Q: The target is a FlgD Ig-like domain-containing protein from a Gemmatimonadota bacterium.

Target sequence: MREDDPPKGFKLEQNYPNPFNPETRIPFTLDESLFEDGEPPAVSIRIFNILTQYVASPVALRVPGGDRLPVLQMEYPAPGRYEAYWDGRDRNGNLVASGIYLVQMTVGGKKDFIKMFVTK

Starting nanobody sequence: QVQLVESGGGSVQAGGSLRLSCAASGNVSSIRIVGWFRQAPGKEREGVAALLKMLNLTYYADSVKGRFTVSLDNAKNTVYLQMNSLKPEDTALYYCAAVDSFVDLPNIKPSDFQYWGQGTQVTVSA

Backbone model:
Amino acid sequence: MREDDPPKGFKLEQNYPNPFNPETRIPFTLDESLFEDGEPPAVSIRIFNILTQYVASPVALRVPGGDRLPVLQMEYPAPGRYEAYWDGRDRNGNLVASGIYLVQMTVGGKKDFIKMFVTK
Amino acid sequence: QVQLVESGGGSVQAGGSLRLSCAASGNVSSIRIVGWFRQAPGKEREGVAALLKMLNLTYYADSVKGRFTVSLDNAKNTVYLQMNSLKPEDTALYYCAAVDSFVDLPNIKPSDFQYWGQGTQVTVSA
Repeated sequence: MREDDPPKGFKLEQNYPNPFNPETRIPFTLDESLFEDGEPPAVSIRIFNILTQYVASPVALRVPGGDRLPVLQMEYPAPGRYEAYWDGRDRNGNLVASGIYLVQMTVGGKKDFIKMFVTK
Repeated sequence: QVQLVESGGGSVQAGGSLRLSCAASGNVSSIRIVGWFRQAPGKEREGVAALLKMLNLTYYADSVKGRFTVSLDNAKNTVYLQMNSLKPEDTALYYCAAVDSFVDLPNIKPSDFQYWGQGTQVTVSA
């Protein structure tokens, strides 16, 4: 029987559409517990290929002061459900190859992960 | 916190086989990548193999491809390195290592890893 990890206070949810071509939305939730210290949580979301090489970060949607910026150490103002957006392009602006991609969400040293499937 | 303990090292003649074990304890569900490293006398510690747990994908250094195999026993929280067709050049202290983030799987470096075992000696005589 596996010992449960401590609650993270956030959850990365399955992207939609999945599979996708070329763009997708990546939902996540931030729980009230992340805001109890009075400091807004800083969120990073990174996308990797199957060799775990960094490809890109999705951009924030509807975040005051952060709209359409990459979700990298981005402070969120309140608990709730949010989405990030990825256009299927790497950091050089090129569409990525079809296949599996991995998403890592990081908040306060804790991490959550999903798989995404890019199709052409 | 994660603790790693290697076992299974020893002496063998060239052409022989050994299986190394890396037993993990603590917060093992956080681990994303397990790496095997080796260090021969007078040489730098080098990556031998890596396992991306999420997809059960493995990568091997060119010098060991086809001879070494990594496997995972989730029930025992143990990663194995099966080493076949051993050569004297494989003589080294072997380490397992783990990290809770993604690192460049084909090019693992010691600096990428958070948790380390103490090492287990493998000696291959001609």

A: All structures and binding effects here are model predictions, so experiments might show something different.

Q: The first edit is I33N, in the binder's CDR1, where the isoleucine rests against target T52. What happens?

A: The variant ranks worse, so the starting design remains the parent. The asparagine only grazes T52. Binder L105 trades its backbone hydrogen bond to T52 for packing, and binder L55 loses target L102. A nonpolar side chain here may help seat the neighboring loops.

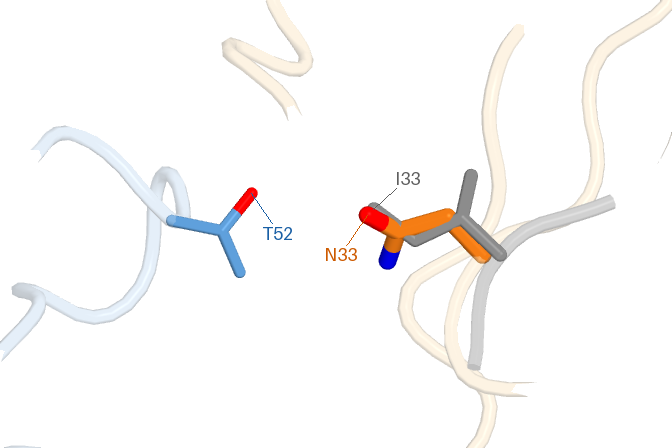
Binder edit I33N beside target T52, with the old side chain gray, the new one orange and the target blue. In every panel, a dashed line is a polar contact in that particular model; the discussion ignores those that don't recur across predictions.

Q: In CDR2, M54 lies against target L102, F113 and I114. What does M54Y do?

A: Computed binding goes down sharply, and the variant has no reliable placement on the target. Methionine can bend to fit a hydrophobic surface, whereas a rigid tyrosine ring may be too bulky here.

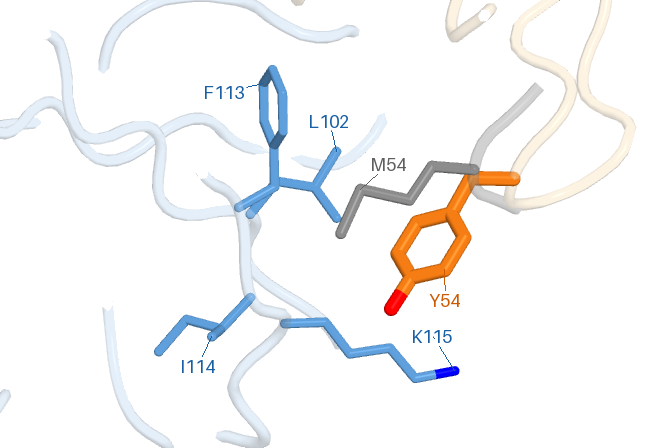
M54Y with target L102, F113, I114 and K115.

Q: Binder F102, in CDR3, touches target F48, T52, L102, Q104 and F113. How does F102V fare?

A: It ranks worse. Valine keeps F48 and T52 and makes a backbone hydrogen bond to Q104, but seems too short to reach target L102 and F113. Binder I33 and L52 also lose T52, and binder D104 loses its hydrogen bond to target Q53, though binder N27 picks up target D5.

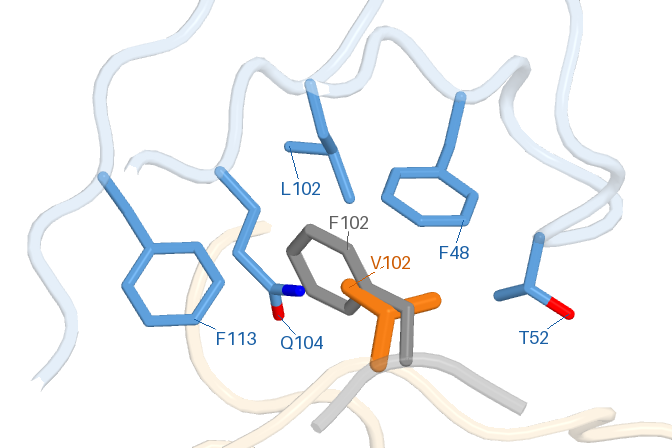
F102V among target F48, T52, L102, Q104 and F113.

Q: Further along CDR3, V103 makes a backbone hydrogen bond to target T52, while D104 touches and hydrogen-bonds to target Q53. What about V103Y with D104H?

A: The pair ranks far worse, with no trustworthy bound structure. Two added rings might crowd this target loop, or the aspartate's hydrogen bond might be missed, but the effects cannot be separated.

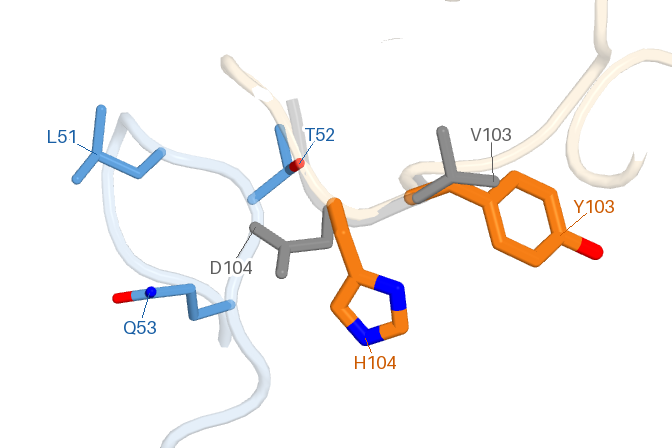
V103Y and D104H near target L51, T52 and Q53.

Q: L55 in CDR2 nestles against target I50, I100, L102 and K115. What comes of L55Q?

A: A large drop in computed binding follows, and where the variant sits is uncertain. Glutamine is near leucine in size, so the likely problem is burying a polar amide against mostly hydrophobic side chains.

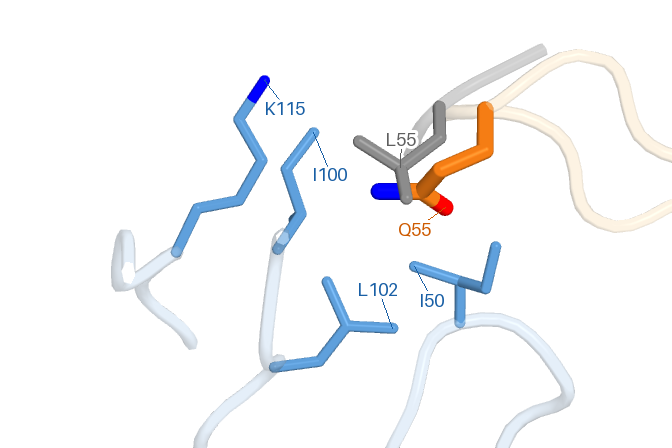
L55Q with target I50, I100, L102 and K115.

Q: Back at binder F102, whose contacts are target F48, T52, L102, Q104 and F113, what does F102L do?

A: This variant ranks better and becomes the parent. Leucine holds target F48, T52, L102 and F113, and makes a backbone hydrogen bond to Q104. It appears to span the patch that valine cannot, perhaps fitting more easily than the aromatic ring.

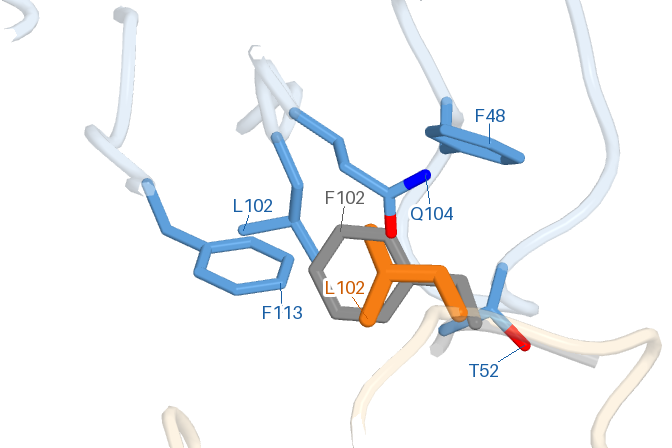
F102L among target F48, T52, L102, Q104 and F113.

Q: And L102G, at the binder leucine that now makes those contacts?

A: Computed binding falls steeply, and no convincing complex emerges. Glycine leaves no side chain to cover the hydrophobic patch and may also loosen CDR3.

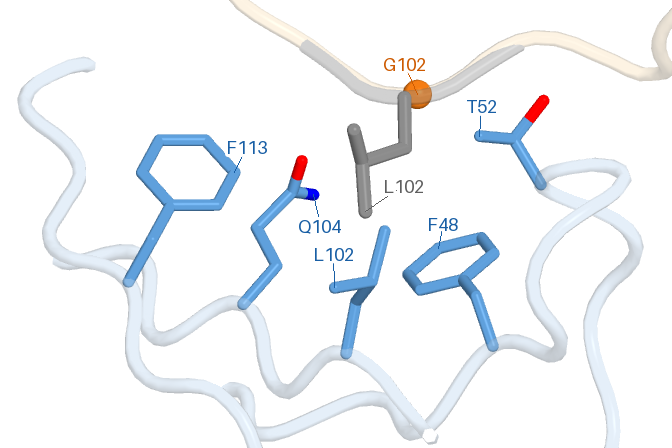
L102G laid onto the parent's pose, with target F48, T52, L102, Q104 and F113.

Q: Binder D104 hydrogen-bonds to target Q53 in the parent. How does D104M compare?

A: It ranks far worse. Methionine loses that bond and merely brushes target L51 and T52, while binder P106 comes away from L51. The position seems to need a short hydrogen-bonding partner more than extra hydrophobic surface.

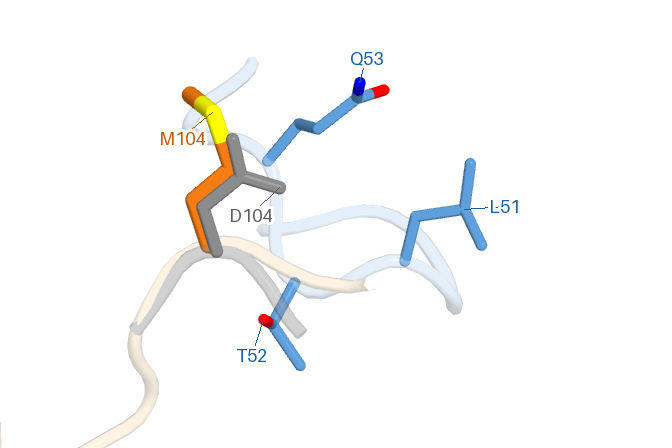
D104M beside target L51, T52 and Q53.

Q: Another CDR3 aspartate, D100, lies against target K111 and forms a salt bridge with it. What happens with D100Q?

A: Computed binding goes down a long way, with no dependable pose to inspect. Glutamine can hydrogen-bond but carries no charge, which suggests that pairing with the positive lysine matters.

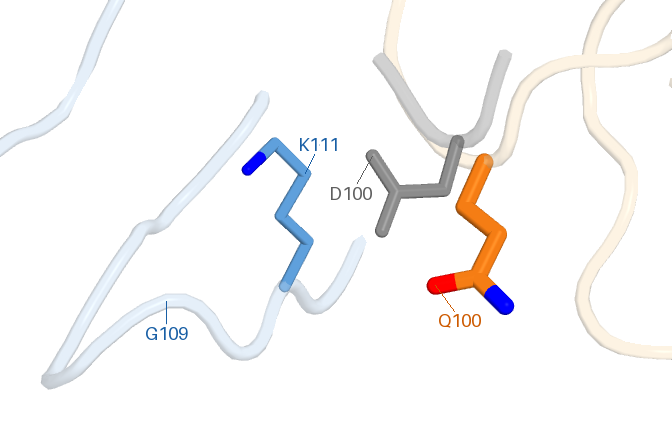
D100Q with target G109 and K111.

Q: L57, in CDR2, leans on target I50. What about L57V?

A: The variant ranks better and is the new parent. Valine makes only glancing contact with target I50 and L51, so the contacts do not explain the gain.

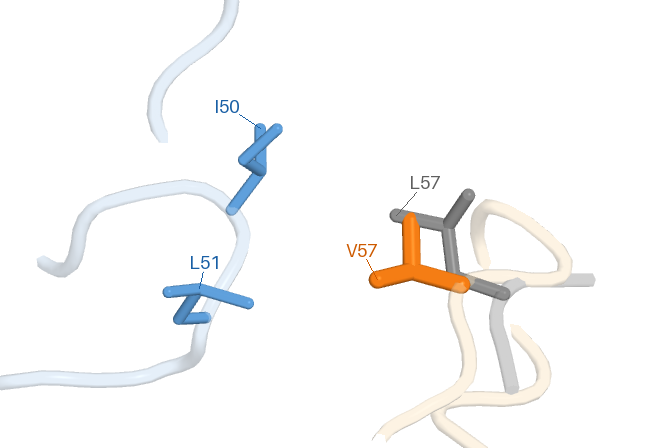
L57V beside target I50 and L51.

Q: Binder L55 now touches target I50, I100 and L102. How does L55Y do?

A: It ranks far worse than the parent. Tyrosine keeps I50 and L102 and reaches target K115, but loses I100, and binder L52 parts from target L102. Together with L55Q, this points to a site suited to a compact, wholly nonpolar side chain.

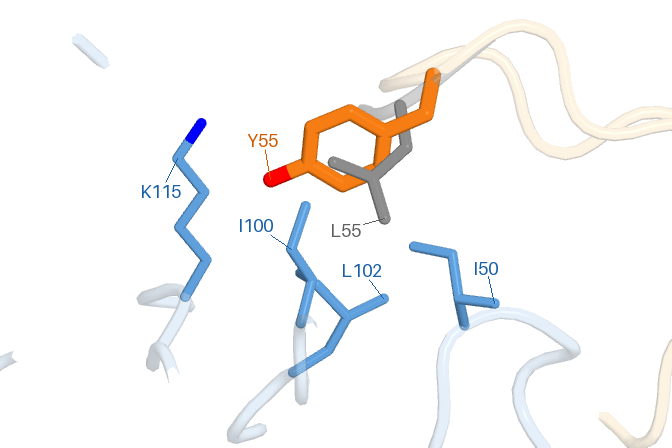
L55Y with target I50, I100, L102 and K115.

Q: Binder Q114, late in CDR3, has no lasting contact with the target. Does Q114D change anything?

A: Computed binding stays about level, and the parent is kept. The aspartate finds no steady partner either, so its charge is probably too far away to matter.

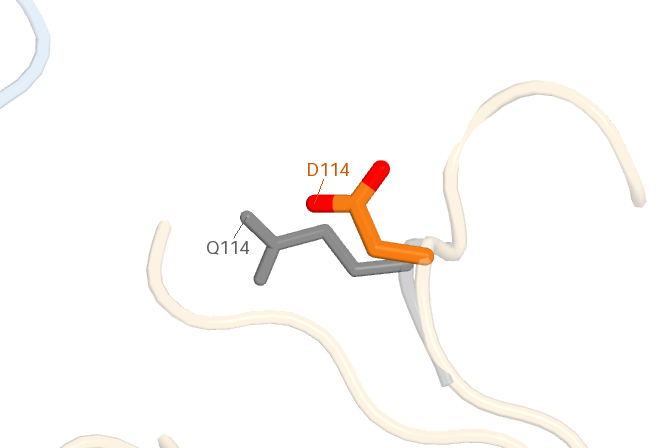
Q114D, with no target residue close enough to draw.

Q: In CDR1, R32 sits against target F113. What does R32Q do?

A: Computed binding goes up, and the edit is carried forward. Glutamine still meets F113, although binder L52 loses target L102. Removing a positive charge near a surface bearing target K111 and K115 might help, but no new contact accounts for the result.

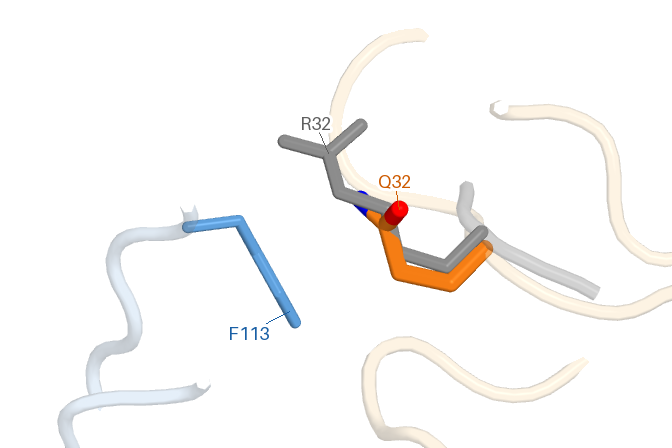
R32Q beside target F113.

Q: Binder M54 contacts target L102 and F113, and binder V103 has its backbone hydrogen bond to target T52. What about M54V with V103H?

A: Together they rank far worse. Valine keeps target L102 and exchanges F113 for K115, while histidine preserves the backbone bond. Binder L52 regains target L102 and binder D104 adds a backbone bond to T52, but binder I33 loses T52 and binder D100 no longer packs against target K111. Valine's shorter reach could be responsible, though neither edit is seen alone.

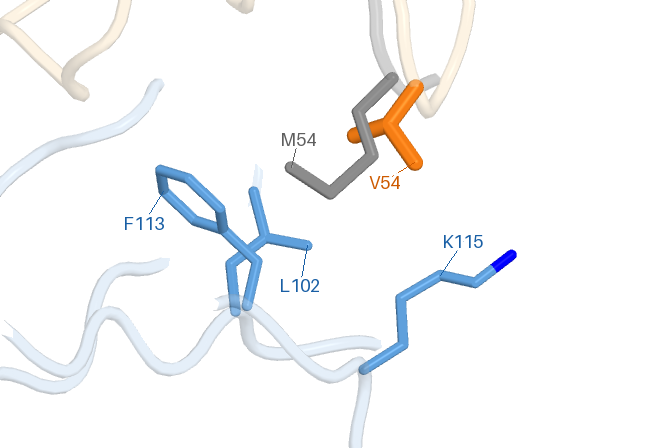
M54V with target L102, F113 and K115.

Q: In CDR2, L52 touches target T52, while N56 makes no consistent contact. What happens with L52G and N56G together?

A: The variant ranks better, and both edits join the parent. Neither glycine holds a steady contact. Binder L55 regains target K115, while binder I33 loses T52 and binder L105 loses its backbone bond to it. Glycine's freedom may let CDR2 settle more comfortably around L55, but the contacts say little, and neither edit can take the credit alone.

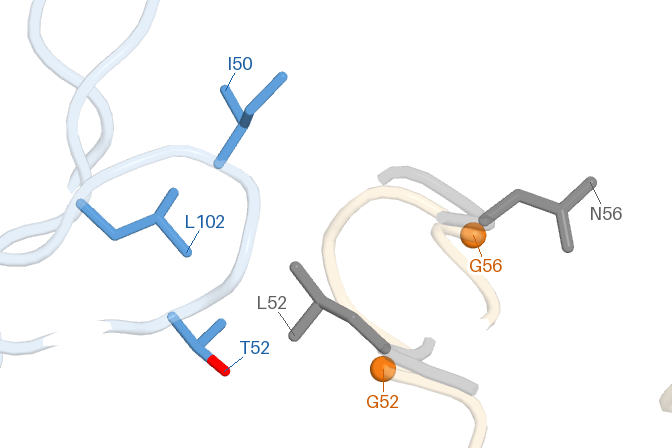
L52G and N56G near target I50, T52 and L102.

Q: S101, in CDR3, lies against target K111. How does S101A fare?

A: The ranking is essentially unchanged, so serine stays. Alanine touches K111 too, suggesting that the hydroxyl adds little.

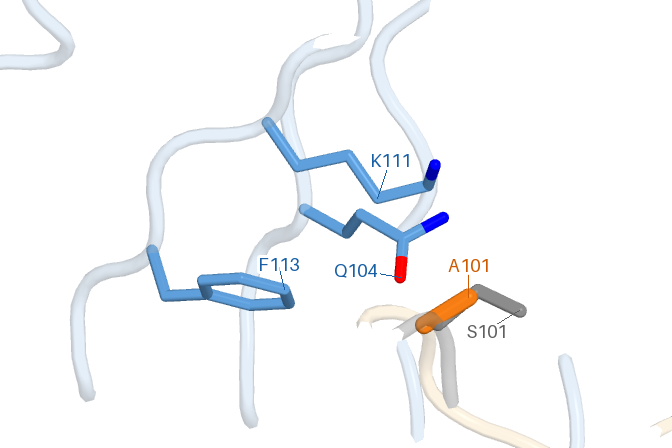
S101A with target Q104, K111 and F113.

Q: Binder L102 covers target F48, T52, L102 and F113, with a backbone bond to Q104. Binder L105 rests on target L51, and their backbones hydrogen-bond. What do L102V and L105F do together?

A: Computed binding drops heavily, and the variant cannot be placed with confidence. Valine's short reach in F102V offers one likely cause, though the larger ring at binder position 105 could also disturb the backbone pairing.

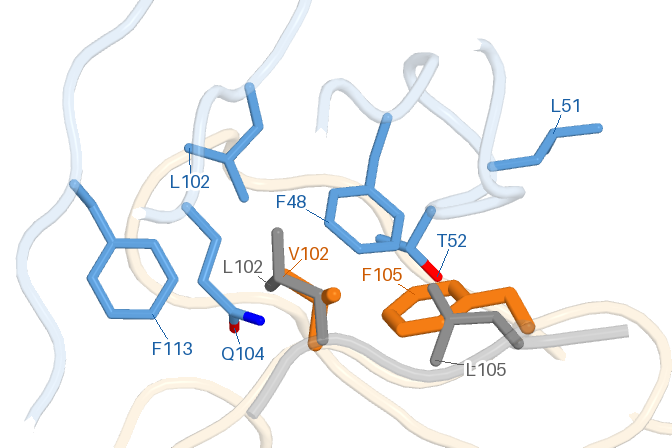
L102V and L105F with target F48, L51, T52, L102, Q104 and F113.

Q: P106, in CDR3, touches target L51 and Q53. What about P106V?

A: It ranks better and becomes the parent. Valine keeps L51 and gives up Q53, while binder D104 gains a backbone-to-backbone hydrogen bond with target T52. Releasing proline's constraint may let CDR3 line up more closely with the target loop.

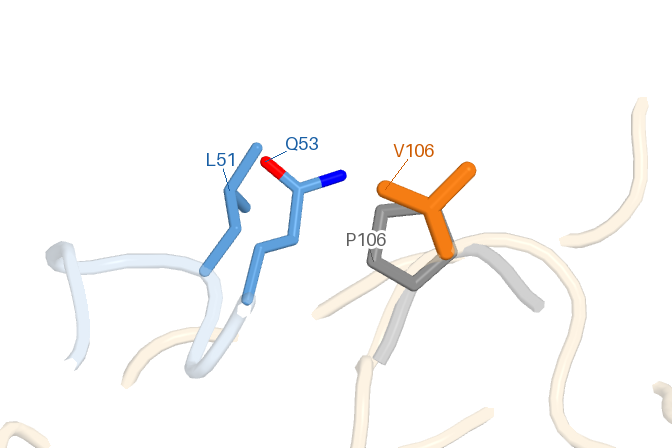
P106V beside target L51 and Q53.

Q: Which design is best overall?

A: That P106V variant, which also carries R32Q, L52G, N56G, L57V and F102L. It ranks far better than the starting design, and its interface is predicted with confidence.

Final sequence: QVQLVESGGGSVQAGGSLRLSCAASGNVSSIQIVGWFRQAPGKEREGVAALGKMLGVTYYADSVKGRFTVSLDNAKNTVYLQMNSLKPEDTALYYCAAVDSLVDLVNIKPSDFQYWGQGTQVTVSA

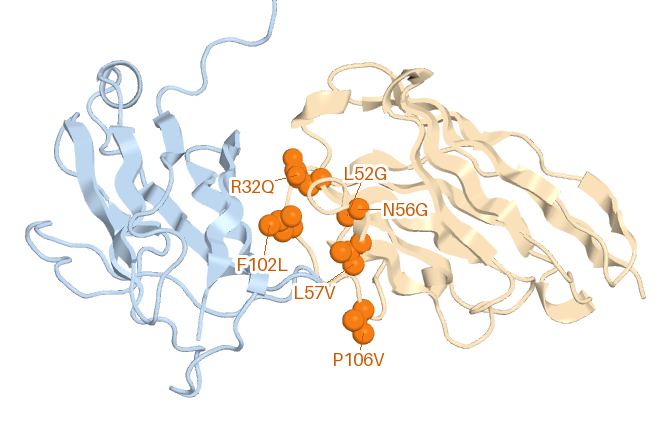
The whole final complex, with the target pale blue, the binder pale orange and the side chains that differ from the start as orange spheres.

Q: What does this target want from a binder?

A: The predictions favor closely fitted nonpolar side chains over the target's strand residues F48, I100, L102 and F113 and the nearby I50. Binder positions 54, 55 and 102 supply them. Leucine does best at 102, ahead of phenylalanine, with valine and glycine apparently too small. Position 55 favors leucine over glutamine or tyrosine, and position 54 favors flexible methionine over tyrosine.

Around that core, they favor two binder aspartates: D100 for the salt bridge to target K111, and D104 for the hydrogen bond to target Q53. Binder residues 103 to 105 hold target L51 and T52 through backbone hydrogen bonds, and valine is preferred to proline just after them. In CDR1, glutamine is preferred to arginine at 32, against target F113, and the unedited N27 hydrogen-bonds to target D5.

Predicted binding improves with smaller residues around the main CDR2 contacts, namely valine at 57 and the glycine pair at 52 and 56, and hardly responds to S101A or Q114D. The predictions argue against replacing either aspartate with an uncharged residue, shortening binder L102, or putting tyrosine at 54 or 55. Rings at binder positions 103 to 105 also look risky, though that evidence comes only from paired edits.